# Nanobody variants against a Heteroconchia acylphosphatase

Target, acylphosphatase from Heteroconchia: MTDYPNYTDPSRFLSVDFEIVGLVQGVFFRKYALHAANKLGVTGWIKNTRTGGITGNIQGDKGRVALMKEWLCTVGSPQCVILACKFSNERELINLDHHHFTISPSDW

Starting nanobody, numbered sequentially along the chain: QLQLVESGGGLVQAGGSLRLSCTASGSVIIMGWFRQGPGKEREFVAVINTVDGRTYYVDSVKGRFTISRDNAKNTLYLQMNSLKSEDTAVYYCAAVGRRNQQAKYWGKGTRVTVSS

Co-folded model of the target and the binder:
């Protein structure tokens, strides 16, 4: 009848934090990430760090989050160079914490 | 095919200094240092853009560590001053190659131990 998960597993969404190290500032990374997140249907936020990297959070359907993780680590913006990516604080959610994907202000 | 060889690790007293080196066997566009302390996950330390020379550091090492590069020797350095016990880790060199920018390379690491 449906592909709905079994009733004993109510969590359908993942939330994961990310950090990206490389030549990722000043190359429109956040703009391209916004477009990718909207196309893939994930929510969350992204910002530049004082350490020259990118940090953020992605949330959504488990399959869509997996696609966005791959985009963040292997695609990025056309002019970026990704040295490493790290995901942390992965947790399952019943309800999303974010309803949109947004570019957050820098800490400075 | 690109190889990274770290050196310069060792035992040092708190407050002391060490200089790590990493020599790359081919052309790179970005290089950096990462470290993994006992029982911890690998963490970012410092990175240098080999084209424009910009450097970035994790906050915990700012003012104490300096990343630099000698283009003629294709060698990355990490000058570590005012060392603390929490700097104890295996330090890894990482790089992205110039020809294949999806290819990421890691060295085998060099151990730094800071004793009190």
């Amino acid at each position: 009848m449906t592909d709905y998960p079994n009733y004993t597993d109510p969590s359908r969404f993942l939330s994961v934090d990310f950090e990206i190290v490389g030549l990722v500032q000043g190359v429109f990374f956040r703009k391209y990430a916004l477009h990718a997140a909207n196309k893939l249907g994930v929510t969350g936020w992204i910002k530049n760090t004082r350490t020259g990297g990118i940090t953020g959070n992605i949330q959504g359907d488990k399959g869509r989050v997996a696609l966005m993780k791959e985009w963040l680590c292997t695609v990025g913006s056309p002019q970026c160079v990704i040295l490493a990516c790290k995901f942390s604080n992965e947790r399952e959610l019943i309800n999303l914490d974010h309803h949109h994907f947004t570019i957050s202000p820098s800490d400075w | 095919q690109l190889q990274l060889v770290e050196s310069g690790g060792g035992l040092v007293q708190a407050g002391g200094s060490l200089r790590l080196s990493c020599t790359a066997s081919g052309s790179v566009i970005i290089m950096g240092w990462f470290r993994q302390g006992p029982g911890k996950e690998r963490e970012f330390v410092a990175v240098i853009n080999t084209v424009d020379g910009r450097t970035y550091y994790v906050d915990s090492v700012k003012g104490r560590f300096t990343i630099s590069r000698d283009n003629a020797k294709n060698t990355l350095y990490l000058q570590m001053n005012s060392l603390k016990s929490e700097d104890t880790a295996v330090y890894y060199c990482a790089a992205v190659g110039r020809r294949n920018q999806q290819a990421k390379y890691w060295g085998k690491g060099t151990r730094v131990t800071v004793s009190s």

Every structure and binding outcome described here was computed rather than measured.

1. The first design made Y56K and A95G in the starting nanobody, the initial reference. Y56 had rested on target T51 and G52, while A95 grazed target L83. Predicted affinity fell, and the reference stayed. No reliable binding pose emerged, so the new contacts were unknown.

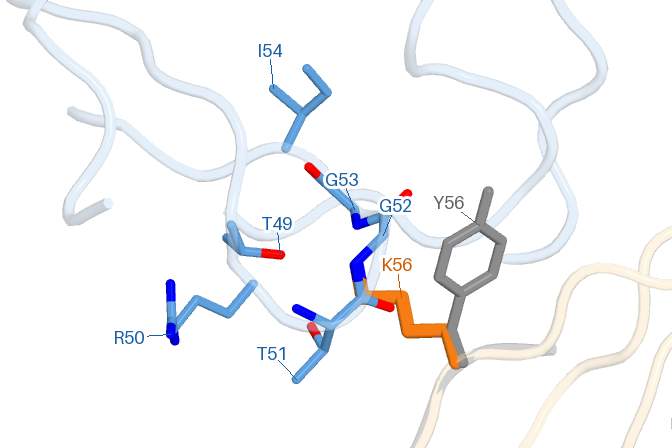
Y56K overlaid on the reference pose near target T51 and G52, with the old side chain gray, the new one orange and target residues blue. Here and below, any dashes link polar atoms that lie close in one sampled model; the discussion ignores those that don't recur across predictions.

2. A95Y and V96I enlarged neighboring side chains. A95 had lightly touched target L83, and V96 sat against target V81 and L83. The pair was predicted to impair binding and was dropped. The complex could not be modelled with confidence, leaving crowding as only a possible cause.

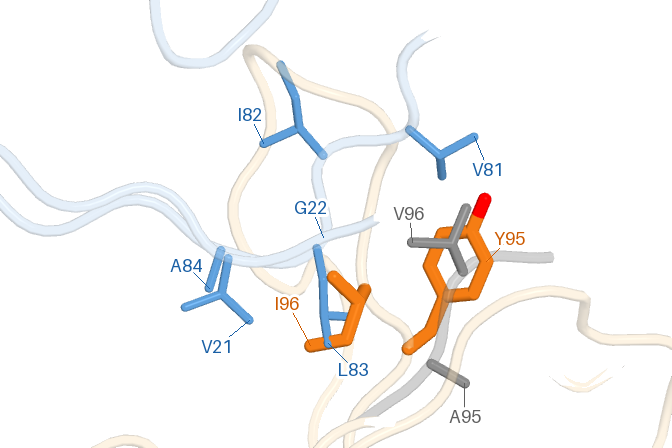
A95Y and V96I overlaid on the reference pose near target V81 and L83.

3. N49I came with K104V. N49 had contacted target L23, while K104 lay against target I82 and L83 and hydrogen-bonded to the I82 backbone. Predicted affinity fell sharply, and neither edit was kept. The pose was uncertain, but a valine side chain cannot form that hydrogen bond, which may have contributed.

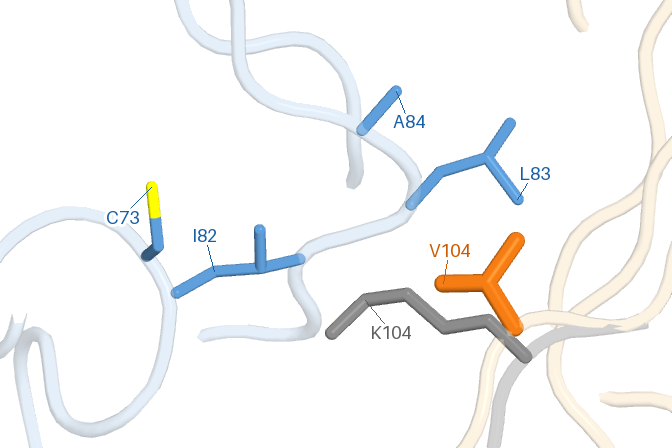
K104V overlaid on the reference pose beside target I82 and L83.

4. V47L and V96I each added one carbon. V47 had brushed target L83, and V96 touched target V81 and L83. The edits were expected to reduce affinity and were discarded. With no dependable pose, contacts could not explain the loss.

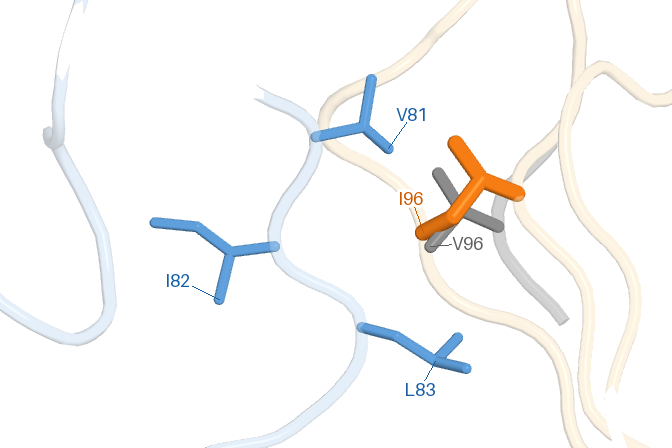
V96I beside target V81, I82 and L83.

5. Q101R and K104R put two arginines in the nanobody's third binding loop. Q101 had scarcely reached target V81, while K104 contacted target I82 and L83 and bonded to the I82 backbone. Predicted affinity rose substantially, and this design became the reference. R101 hydrogen-bonded to the target backbone at P78 and C80. R104 bonded to the backbone of target C73 while still resting on I82 and L83. Binder F44 and A94 also gained contacts with target T51 and L83, respectively. Arginine's long reach and multiple hydrogen-bond donors probably suited these backbone carbonyls, though neither edit was tested alone.

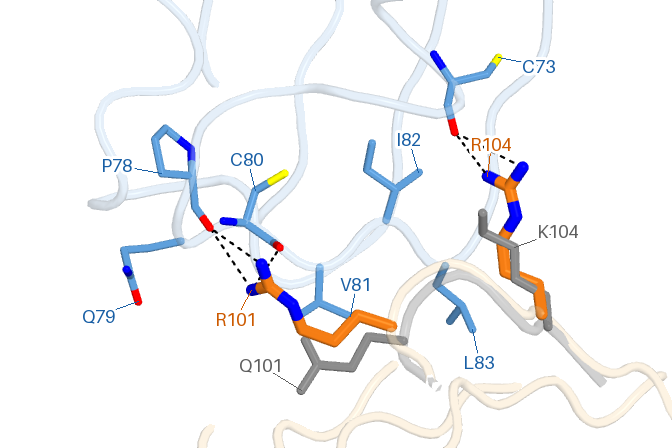
Q101R and K104R among target C73, P78, C80 and I82.

6. The next design combined M31W and R101T. M31 had skimmed target L83, and R101 bonded to the target backbone at P78 and C80. Binding was predicted to be severely impaired, so the reference stood. No trustworthy pose was found, but threonine was probably too short to replace arginine's bonds, and tryptophan may have been hard to accommodate.

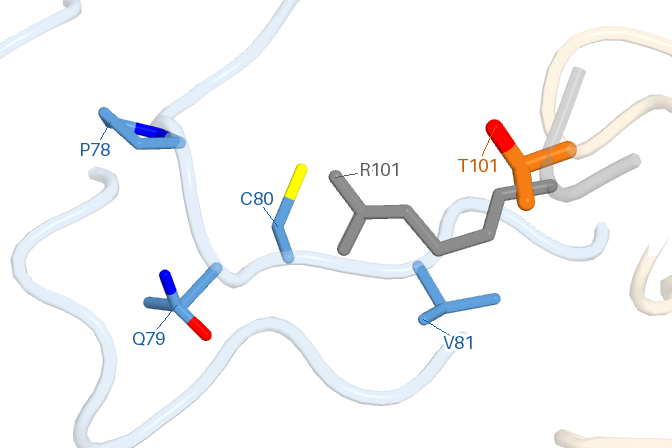
R101T overlaid on the reference pose near target P78 and C80.

7. V47K and A95P replaced two residues in faint contact with target L83. They were expected to reduce affinity greatly and were not retained. The binding geometry was unresolved. A charge near a hydrophobic patch and a proline restricting the backbone were both plausible liabilities.

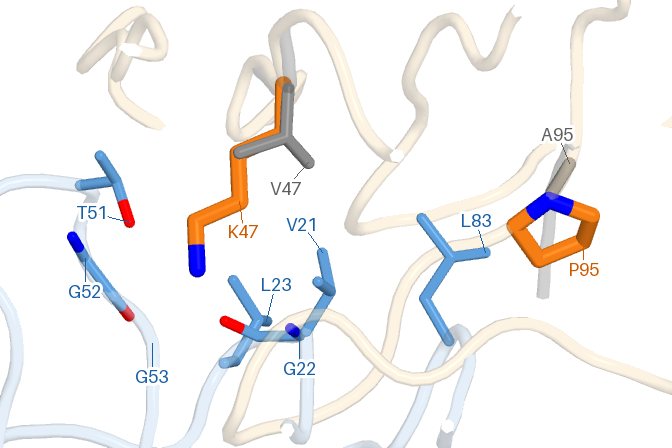
V47K and A95P overlaid on the reference pose near target V21, G22 and L83.

8. Y56N removed a ring from target T51 and G52, while V96Y introduced one where valine had met target V81 and L83. Predicted affinity fell steeply, leaving the reference unchanged. There was no credible pose to inspect, although tyrosine may have been too large for the space at 96.

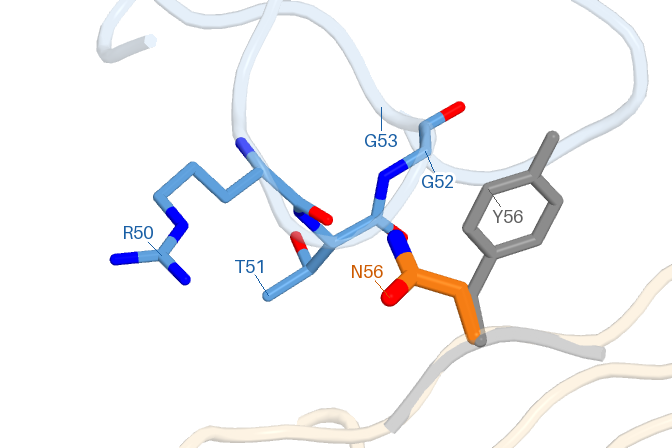
Y56N overlaid on the reference pose beside target T51 and G52.

9. G32L and N49R both added bulk. G32 had lain just within reach of target L83, and N49 leaned on target L23. The design was predicted to impair binding badly and was set aside. Its placement was unreliable, so crowding around the two target leucines remained a guess.

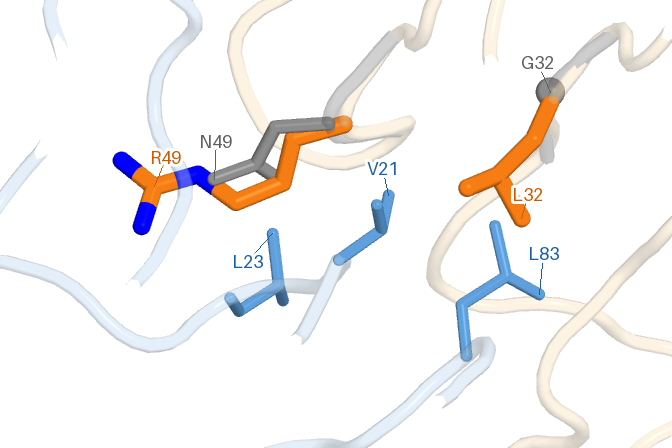
G32L and N49R overlaid on the reference pose near target L23 and L83.

10. I30V shortened a side chain touching target G22, L23 and L83, while V47M lengthened one that only brushed L83. Together they were expected to enhance affinity, and both entered the reference. V30 kept target L23 and L83, and M47 now lay against target G22 and L83. Flexible methionine seemed to take over the surface that position 30 had vacated. The gain came even though binder F44 lost target T51 and R101 lost its bond to target C80.

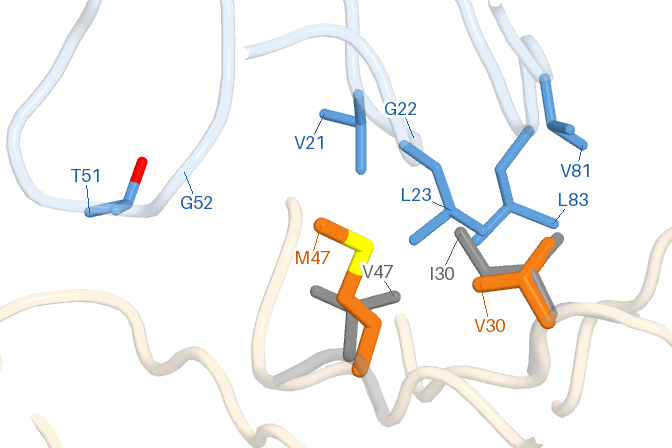
I30V and V47M beside target G22, L23 and L83.

11. Y56L was paired with R104G. Y56 had covered target T51 and G52, while R104 bonded to the target C73 backbone and lay along I82 and L83. Predicted affinity fell, and the pair was dropped. L56 preserved tyrosine's contacts and V30 gained target V81, but G104 only grazed L83. The missing arginine contacts offered a likely, though unisolated, explanation.

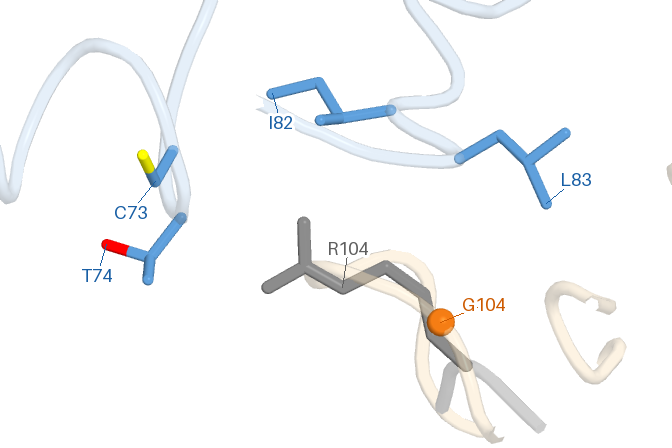
R104G near target C73, I82 and L83.

12. Y56E and R104W changed the same sites, the tyrosine on target T51 and G52 and the arginine at target C73, I82 and L83. A large fall in predicted affinity ruled the design out. No pose was convincing, but the shift toward negative charge or tryptophan's rigid bulk could have interfered.

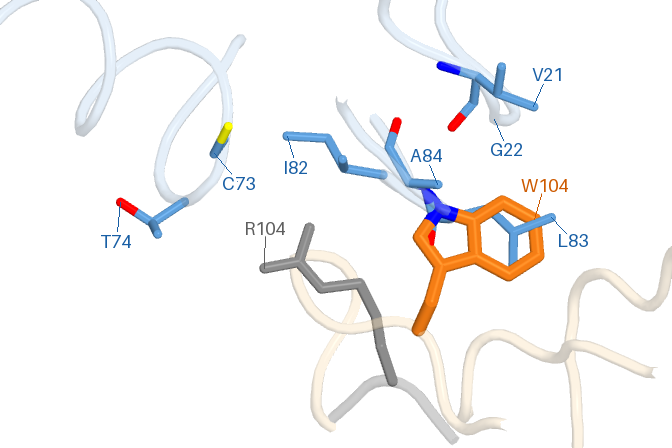
R104W overlaid on the reference pose near target C73, I82 and L83.

13. V30A trimmed a residue resting on target L23 and L83, and R101F replaced an arginine that lay against target V81 in this reference. The edits were predicted to impair binding strongly and were discarded. A30 reached only L23, and F101 found no stable contact. Binder R104 lost its packing against target I82, and W106 lost target A84. New contacts from binder F44 and M47 apparently could not offset the looser hold on this target strand.

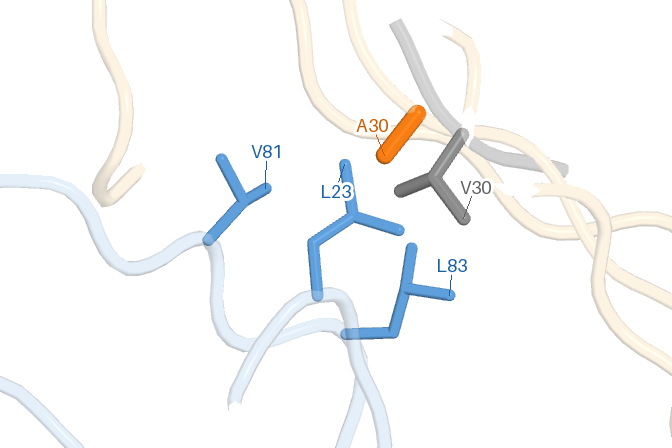
V30A beside target L23, V81 and L83.

14. V96W and R104F introduced two aromatic residues. V96 had met target V81 and L83, while R104 engaged target C73, I82 and L83. Predicted affinity fell far below that of the reference, which was retained. The pose was indeterminate, but the rings may have crowded the strand, and phenylalanine could not supply arginine's hydrogen bond.

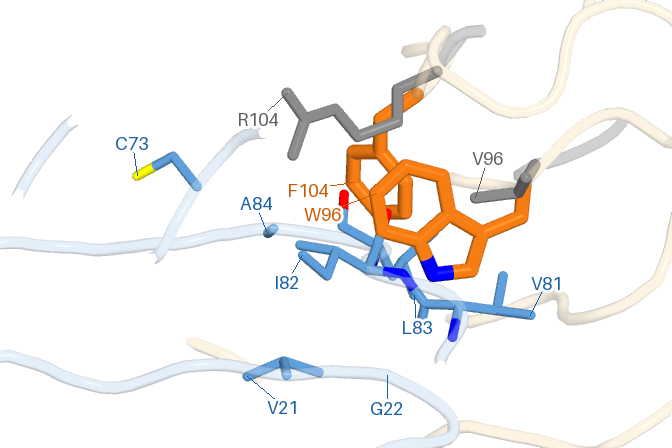
V96W and R104F overlaid on the reference pose near target C73, V81 and L83.

15. Y56N and V96W replaced the tyrosine on target T51 and G52 and the valine on target V81 and L83. This combination was expected to reduce affinity markedly and was not kept. W96 retained valine's partners, and N56 touched target V21 and hydrogen-bonded to T51. However, the nanobody shifted. Its F44 and M47 gained contacts, while I29 lost target V81 and F34 lost target V21 and A84. Making room for tryptophan may have displaced the rest of the interface.

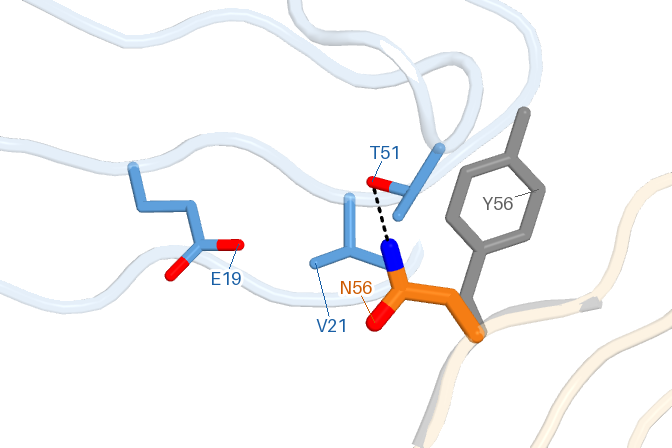
Y56N near target V21 and T51, with the old binder overlaid on the new pose.

16. V30I restored isoleucine where valine had touched target L23 and L83, and A103P changed a residue with no lasting target contact. Predicted affinity fell, so the reference held. I30 regained target G22, M47 exchanged target L83 for V21, and P103 made no consistent contact. Competition between binder positions 30 and 47, or a loop stiffened by proline, could have been responsible.

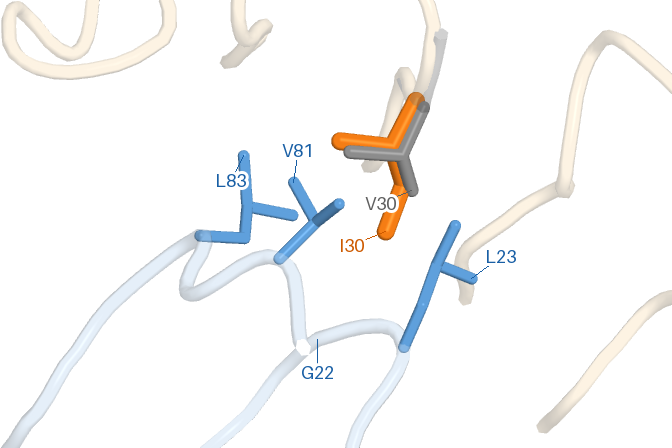
V30I beside target G22, L23 and L83.

17. M47V and R104S shortened two side chains. M47 had rested on target G22 and L83, and R104 spanned target C73, I82 and L83. The pair was predicted to impair binding and was left behind. V47 only skimmed target V21 and L83. S104 contacted target L83 and bonded to its backbone, but that apparently did not replace the reach of the longer residues.

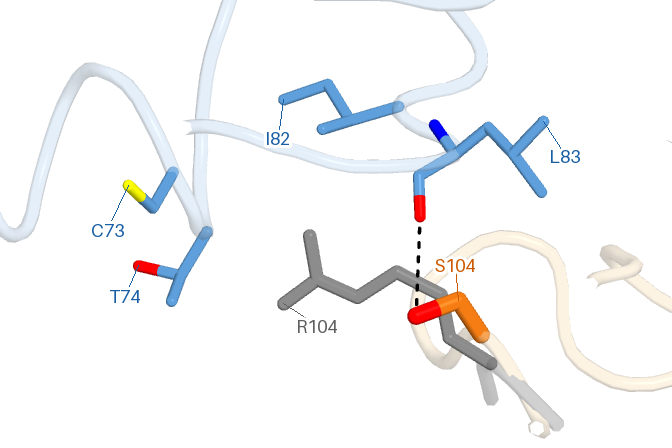
R104S near target C73, I82 and L83.

18. Y56N was combined with Q102Y. Y56 had lain on target T51 and G52, while Q102 hardly touched target T74. The design was predicted to improve binding and became the reference. N56 kept T51, Y102 settled against T74, and R101 recovered its bond to the target C80 backbone, although M47 lost target L83. The new ring may have steadied the binding loop against the target helix. Whether Y56N helped or was merely tolerated remained open.

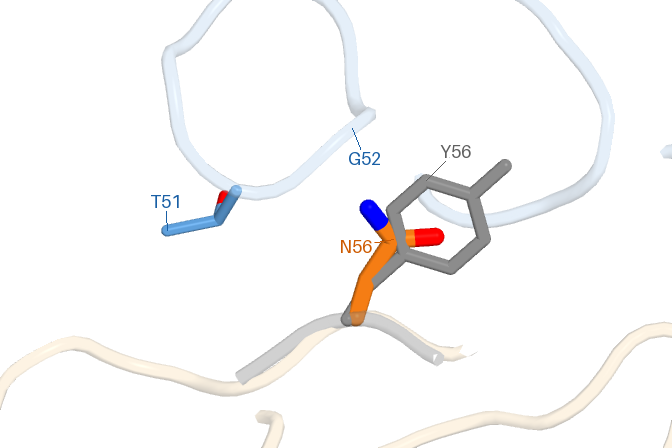
Y56N beside target T51 and G52.

19. V30I and M47V restored two starting residues. V30 had contacted target L23 and L83, and M47 touched target G22. Predicted affinity fell, and the reference was kept. I30 reached G22 again and binder E41 met target K86, but V47 only brushed target V21 and L83, and Y102 lost target T74. As in design 10, the shorter residue at 30 and longer one at 47 appeared to fit better together.

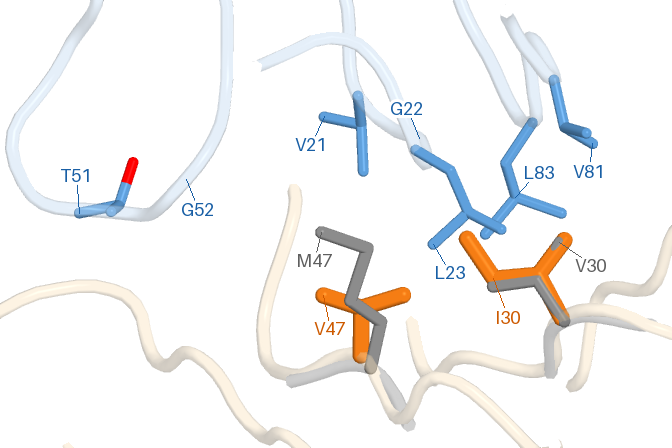
V30I and M47V near target V21, G22, L23 and L83.

Design 18 was the best overall, with a confidently modelled interface and much higher predicted affinity than the start. It carried I30V, V47M, Y56N, Q101R, Q102Y and K104R.

Final nanobody: QLQLVESGGGLVQAGGSLRLSCTASGSVIVMGWFRQGPGKEREFVAMINTVDGRTNYVDSVKGRFTISRDNAKNTLYLQMNSLKSEDTAVYYCAAVGRRNRYARYWGKGTRVTVSS

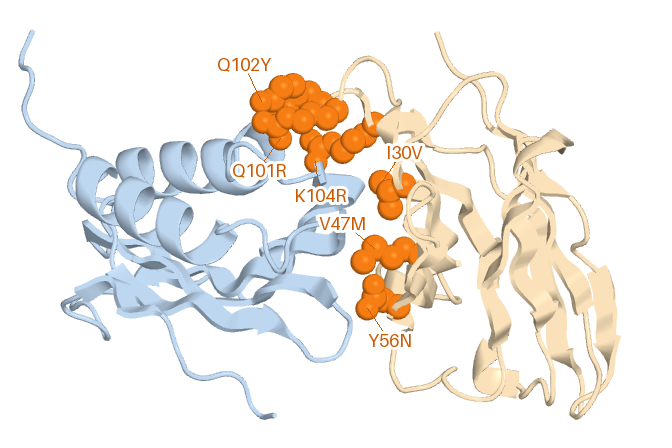
The final complex, with the target pale blue, the binder pale orange and side chains that differ from the start as orange spheres.

The predictions favored a close hydrophobic fit over the target strand from V81 to A84, centered on L83. Binder I29, V30, F34, A94, V96 and W106 supplied it, while F44, M47 and N49 covered target V21, G22 and L23. Valine at 30 paired well with methionine at 47, and position 56 did not need a ring to reach target T51. Beside this patch, the preferred residues were arginines at 101 and 104, long enough to bond to the target backbone at P78, C80 and C73, and a tyrosine at 102 against target T74.

The predictions argued against replacing either arginine, enlarging V96, changing A95, or placing bulk or charge at binder positions 31, 32 and 49. Lysine at 47 also belonged to a disfavored design. Because all edits came in pairs, these warnings were firmest where they recurred with different partners: keep valine at 96 and arginine at 101 and 104.